# Editing a nanobody against a Leptospira DUF6968 protein

The target was a DUF6968 domain-containing protein from Leptospira.

Target sequence: MKQQYKLGTVIAERELSLKVGRKKQTVLIRIGKPKISNDPKMDWYCPFQISKIGLDTIKAAHGIDSIQALLLAMKMIEAILVHFQKSNPGKLTWLNQEYLGFPLPETLETNLRKERVWRKTFKKKSVSAKRTDKK

Starting nanobody, numbered sequentially rather than by an antibody scheme: QVQLQESGGGLVQAGGSLRLSCAASGSISDPFLMGWYRQAPGKEREFVAAIIGNDIIFYADSVKGRFTISRDNAKNTVYLQMNSLKPEDTAVYYCAVWDLFVDDEGYWGQGTQVTVSS

A model of the two together, with the target as the first chain:
């Protein structure tokens, strides 16, 4: 509450699809360039924003250096999105899958399992028509 | 390492309230996420509530408006206030804690039984 972060220079983005009733909306994830704080402590932070899911304020992860701040920001983003998915099953996807492509979400095994499902679906889409129903 | 101690479960009539507590002890540096899950007989474990950082809170639809999660960082303790309890809330409730610096599945308590009679 005390600090307000600014996103600054955006270094990475991802678009997710959010189902709202019968419509879909775009959820935009933006990651800003990690920065040293103007605080005398000289902490690094990596700002980020997740739009449209009631969490539009800019947040940040802090680390010892820019790499750690960036890594922790991606872990924070994944944890937030996964728990949004738990609260809203089936509503939030990336390329029509619940796998969101962030590193090490809840557990390594869970992430690998979701990634394998995503790869199979993406392969079908790139090789055959989108509406192929091969059950 | 990290030990989780749940308390506050028990038997209560429908419409009643219970407050679950889960205290984390041991070598926990910065619990990023603290939450509650439950498992009823014959069902899969399901998400109930989570608090991420200090201000991001999610609830399962089935408990929204009735349950409130909170945390006390000084005690490394997460609470679940359960109001307007229903027989469908009967389950073993598990506390879970994830530390942002550890890439494990996190830590889980042994569970506490909540039984809601009609």
């Amino acid at each position: 509450m005390k600090q307000q972060y600014k996103l600054g220079t955006v270094i990475a983005e991802r678009e997710l699809s959010l189902k709202v009733g019968r419509k879909k909306q775009t959820v935009l994830i933006r990651i800003g360039k990690p920065k040293i704080s103007n605080d005398p402590k000289m902490d690094w932070y990596c700002p980020f924003q997740i739009s449209k899911i009631g969490l539009d304020t800019i947040k940040a992860a802090h680390g010892i250096d820019s790499i750690q701040a960036l890594l922790l920001a991606m872990k924070m983003i994944e944890a937030i999105l996964v728990h949004f998915q738990k609260s809203n099953p089936g509503k939030l996807t990336w390329l029509n899958q619940e796998y969101l492509g962030f590193p090490l979400p809840e557990t390594l095994e869970t992430n690998l399992r979701k990634e394998r499902v995503w790869r199979k679906t993406f392969k079908k889409k790139s090789v055959s028509a989108k509406r192929t129903d091969k059950k | 390492q990290v030990q989780l101690q749940e308390s506050g479960g028990g038997l209560v009539q429908a419409g009643g309230s219970l407050r679950l507590s889960c205290a984390a002890s041991g070598s926990i540096s910065d619990p990023f996420l603290m939450g509650w899950y439950r498992q009823a007989p014959g069902k899969e474990r399901e998400f109930v509530a989570a608090i991420i950082g200090n201000d991001i809170i999610f609830y399962a639809d089935s408990v929204k408006g009735r349950f409130t999660i909170s945390r006390d960082n000084a005690k490394n303790t997460v609470y679940l206030q359960m109001n307007s309890l229903k027989p469908e809330d009967t389950a073993v409730y598990y506390c879970a804690v994830w530390d942002l610096f550890v890439d494990d599945e996190g830590y889980w308590g042994q569970g506490t039984q909540v039984t809601v009679s009609s």

Every structure and binding outcome here was predicted by computation, and none was measured.

## CDR3 and CDR2

The first design carried F101S in the binder's CDR3, an edit predicted to be neutral for affinity. F101 had rested against target L72, while serine found no lasting partner. That suggested the ring's contact was worth little. The starting sequence remained the working design.

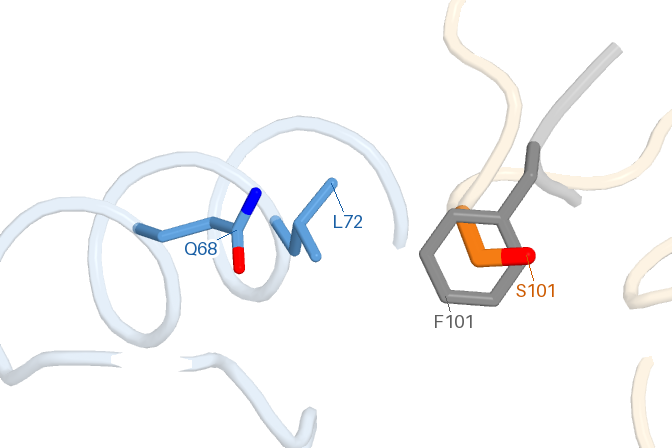
F101S near target Q68 and L72, with the old side chain in gray, the new one in orange and target residues in blue. Throughout, dashed lines are the polar contacts of just the one model drawn; the text follows the consensus of the predictions, so the two can differ.

D55E, in CDR2, was computed to be negative for binding and was dropped. D55 had formed a salt bridge with target K59. Glutamate keeps the charge and adds one carbon of reach, but the variant could not be placed reliably on the target, so the contacts did not explain the loss.

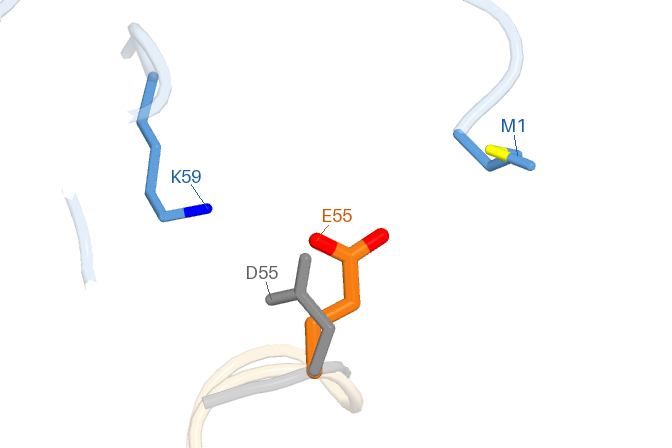
D55E laid onto the earlier design's pose, with target M1 and K59.

With D104S in CDR3, the modelled hold on the target was neither tighter nor looser. Aspartate had grazed target E106 and T107, and serine grazed E106 and N111. One marginal set of contacts had apparently replaced another, and D104 stayed.

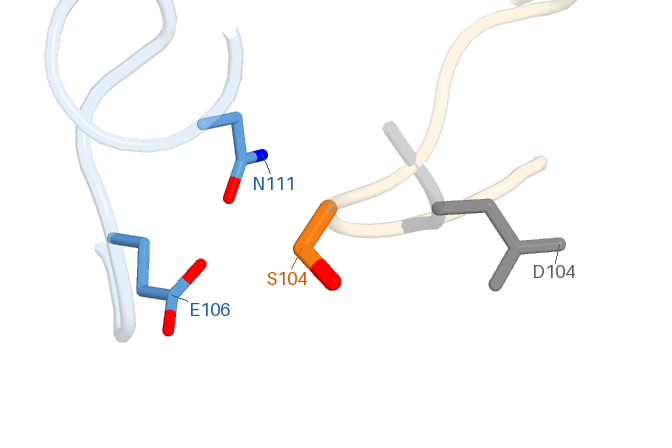
D104S near target E106 and N111, with the old binder laid onto the new pose.

The Y59S variant, edited in CDR2, seemed in the prediction to bind less strongly than the working design. Y59 had used its backbone to hydrogen-bond to target S87. Serine has the same backbone atoms, and with no dependable pose for the variant, the cause remained unclear. Tyrosine was retained.

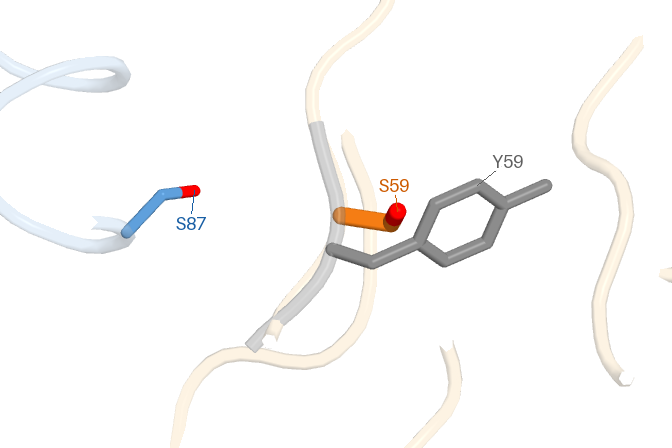
Y59S beside target S87.

Compared with the working design, the binder carrying F58P showed a large loss of predicted affinity and was set aside. F58 had lain against target I80, H83, F84 and S87, along one face of a helix, and the variant had no clear binding pose. Proline removes the broad aromatic surface and constrains the backbone, and either change could have been responsible.

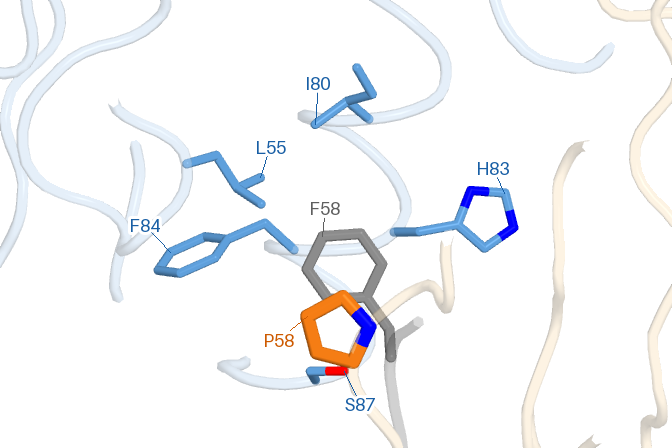
F58P laid onto the earlier design's pose, with target L55, I80, H83, F84 and S87.

The next design combined D99N and F101N in CDR3, and it was predicted to be a better binder. Binder position 99 had no stable contact before or after, while N101 only brushed target L72, where phenylalanine had packed. The contacts did not explain the gain, and neither edit could be credited alone. Both entered the working design.

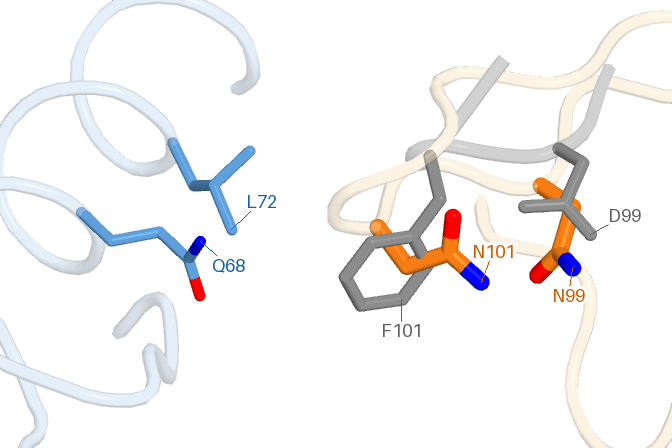
D99N and F101N, with target Q68 and L72.

## Along CDR3

V102R was predicted to enhance affinity and was carried forward. Valine had sat against target Q68. Arginine formed salt bridges with target D39 and D43 and lay against H62, with which it also shared a hydrogen bond between backbones. A long, positive side chain plausibly suited this site because it could reach acidic groups that valine could not.

Elsewhere, binder K64 gained a hydrogen bond to target S87, and binder N101 bonded to the backbone of target H62 and met M76. Binder L33 lost its contact with target H83.

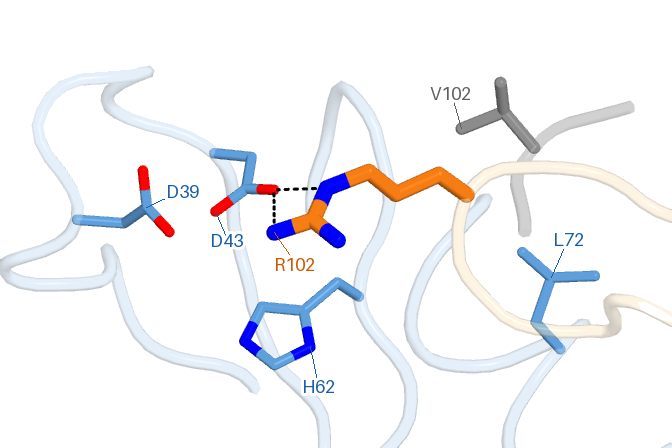
V102R with target D39, D43, H62 and L72, the old binder laid onto the new pose.

W98I came out positive for binding in the computation and joined the working design. Tryptophan had hydrogen-bonded to target T107 and pressed against T107 and L108. Isoleucine gave up the bond but kept that packing and added target P105, so a compact, branched hydrophobe may have fitted this surface better.

Binder R45 and D61 also gained contacts with target N111 and P89, respectively, and binder R102 made a backbone hydrogen bond to target Q68. In exchange, binder N101 came away from target M76, and R102 stopped packing against target H62.

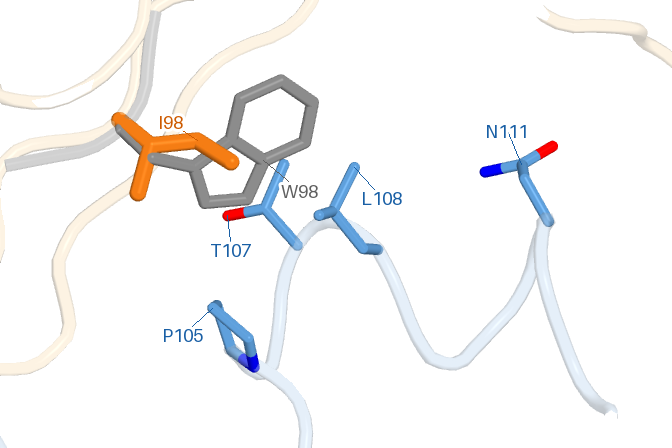
W98I among target P105, T107, L108 and N111.

D103N loosened the predicted hold and was not kept. Aspartate had only skimmed target Q68 and L72, whereas asparagine hydrogen-bonded to Q68. Binder L33 and A50 also met target H83, and binder E105 formed a salt bridge with target K75. However, binder I52 lost target H83, and binder D55 and I56 lost target K59. Those CDR2 losses may have outweighed the gains, so a new hydrogen bond is best judged alongside the whole interface.

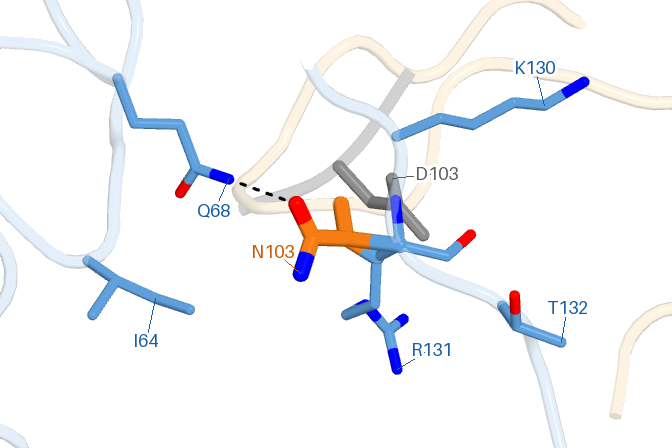
D103N with target I64, Q68, K130, R131 and T132.

As modelled, the G106E variant appeared to bind less strongly than the working design. Glycine's backbone hydrogen bond to target T107 gave way to simple packing. Binder R45, I98 and L100 lost target N111, L108 and P105, respectively, although binder L33 regained target H83. Adding a side chain probably disturbed the close approach to this stretch of the target, and glycine stayed.

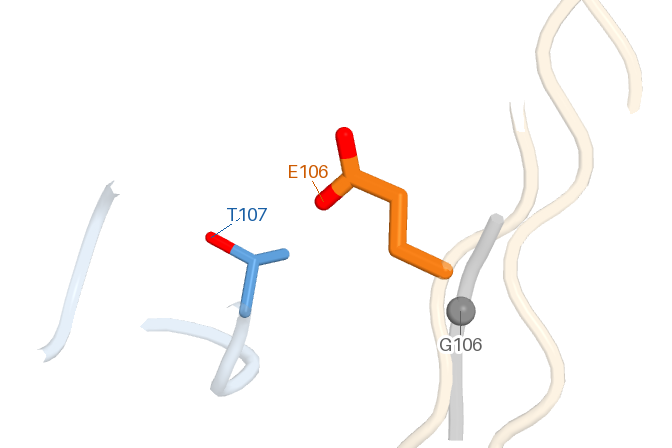
G106E beside target T107.

## The hydrophobic face of the target's helix

The binder carrying I52V in CDR2 showed essentially no change in predicted affinity. Isoleucine had touched target I80 and H83, and the shorter valine kept only I80. Binder R45, D61 and K64 also lost their respective contacts with target N111, P89 and S87, which suggested that these were dispensable. The working design kept I52.

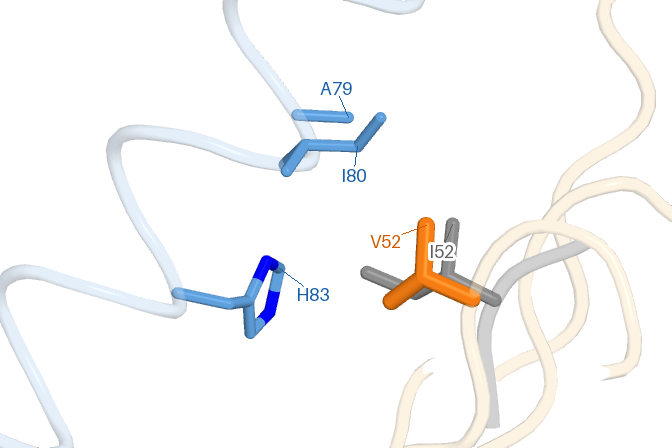
I52V against target A79, I80 and H83.

L100I, in CDR3, made a worse binder in the prediction and was discarded. Leucine had spanned target L72, K75, M76 and P105, and isoleucine no longer reached P105. Binder I98 lost target T107, and the contacts of binder R45 and D61 slipped again. Isoleucine is as large as leucine but branches nearer the backbone, so shape was the likely problem.

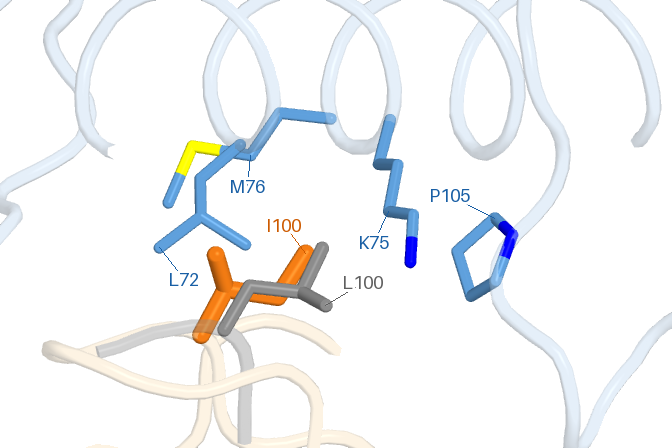
L100I with target L72, K75, M76 and P105.

The pairing of I56L in CDR2 with G106Q in CDR3 was predicted to reduce affinity sharply, and neither edit was kept. I56 had nestled against target L55, K59 and I80, and G106 had supplied its backbone bond to target T107. No trustworthy pose emerged for the variant. The G106E result made glutamine a suspect, but the effects of the two edits could not be separated.

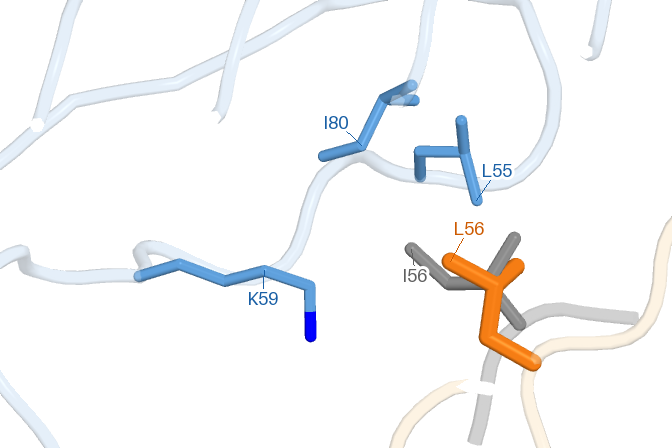
I56L laid onto the earlier design's pose, with target L55, K59 and I80.

I52L was computed to be strongly negative for binding, so isoleucine stayed. Where I52 had fitted against target I80 and H83, the leucine variant had no well-defined placement. Since valine had been tolerated, this position may favor branching next to the backbone, the opposite of the apparent preference at binder position 100.

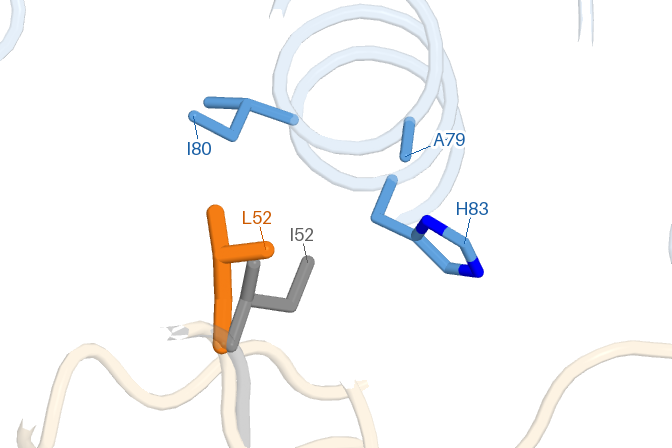
I52L laid onto the earlier design's pose, with target A79, I80 and H83.

## CDR2, from target K59 to S87

D55P left the expected hold about as tight as before and was not adopted. Proline gave up the salt bridge to target K59 and made no persistent contact of its own. Binder W108 gained target L108, while binder I52 lost target I80 and binder K64 lost its bond to target S87. The salt bridge therefore looked optional, and its loss alone would be a poor explanation for D55E.

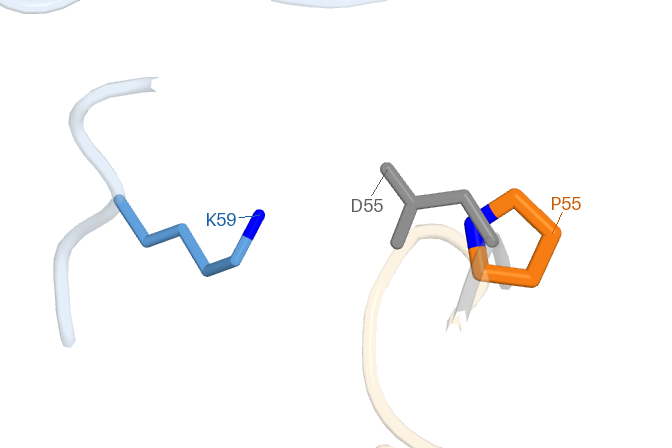
D55P beside target K59.

The G53L variant seemed, by prediction, to bind more strongly, and it became the working design. Glycine had scarcely reached target K59, but leucine lay against it. Lysine has a long hydrocarbon stem beneath its charge, which may have offered leucine a useful surface. Binder F32 shifted from target I80 to A79, binder I56 lost target I80, and the salt bridge between binder D55 and target K59 disappeared.

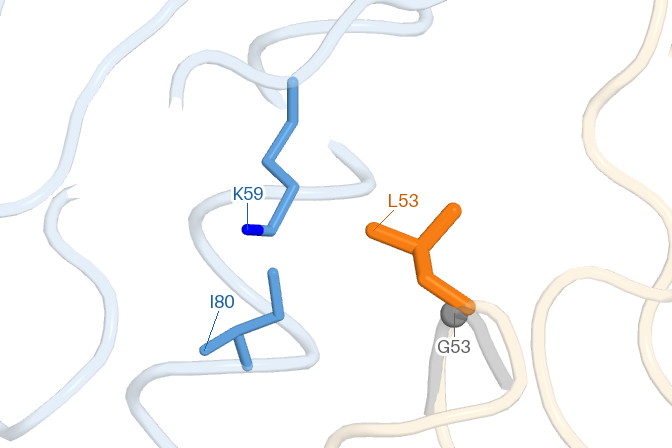
G53L with target K59 and I80.

Against this working design, I52W brought a large loss of computed affinity and was rejected. Isoleucine's contacts with target I80 and H83 gave way to a complex too uncertain to interpret. Tryptophan was probably too bulky, and like leucine it lacks the early branch shared by isoleucine and valine.

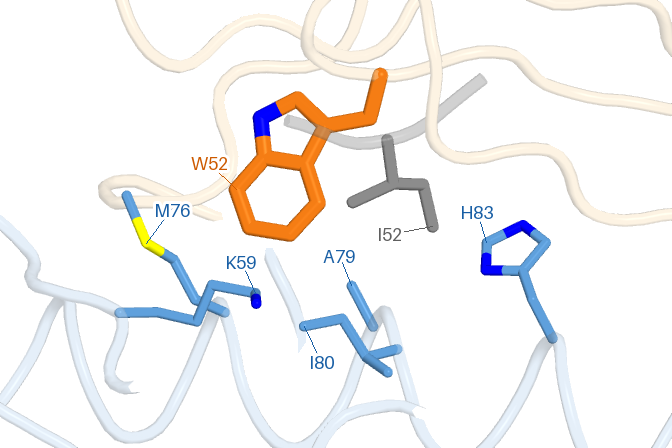
I52W laid onto the earlier design's pose, with target K59, M76, A79, I80 and H83.

The Y59N variant was predicted to be about as good a binder as the working design, which kept its tyrosine. Asparagine preserved the backbone hydrogen bond to target S87, so the aromatic ring appeared unnecessary here. Serine had fared worse, but in an earlier design, and the difference could reflect either the side chain or the surrounding interface.

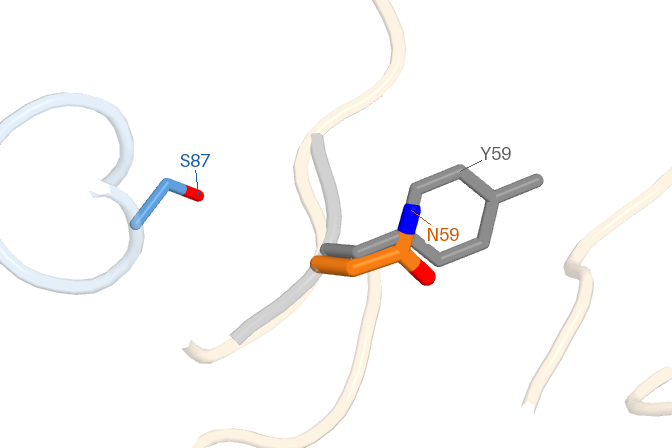
Y59N beside target S87.

## The whole interface

The best design overall carried G53L, W98I, D99N, F101N and V102R. It was predicted to bind far better than the starting nanobody, and its interface was modelled with confidence.

Final sequence: QVQLQESGGGLVQAGGSLRLSCAASGSISDPFLMGWYRQAPGKEREFVAAIILNDIIFYADSVKGRFTISRDNAKNTVYLQMNSLKPEDTAVYYCAVINLNRDDEGYWGQGTQVTVSS

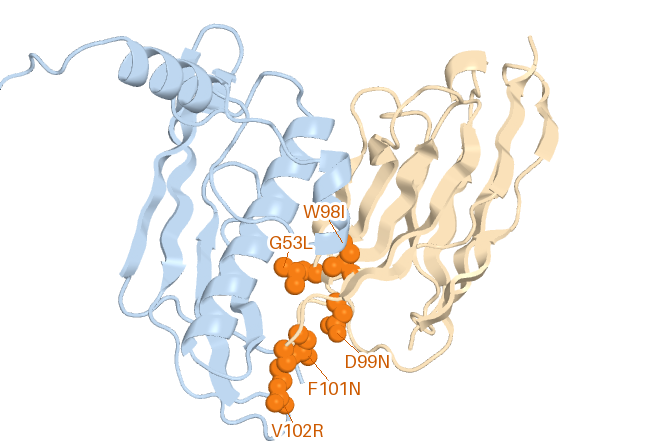
The final complex, with the target in pale blue, the binder in pale orange and the side chains that differ from the start as orange spheres.

The predictions favored well-fitted hydrophobic side chains along the target's helical face from L72 to S87. On the binder, that meant the aromatic F58 over target I80, H83 and F84, isoleucine or valine at position 52, and leucine at 100 to link target L72, K75 and M76 with P105.

Around that core, they favored arginine at binder position 102, reaching toward target D43, and leucine at 53 against target K59. Near target T107, they preferred a compact isoleucine at binder position 98 and glycine at 106. The asparagines at binder positions 99 and 101 were supported only as a pair.

Binder positions 55, 59 and 104 each tolerated a substitution, although D55E and Y59S were disfavored. The other things to avoid, by these predictions, were proline at 58, leucine or tryptophan at 52, isoleucine at 100, asparagine at 103 and probably any long side chain at 106. In the hydrophobic core, even moving a branch by one carbon was enough to weaken predicted binding.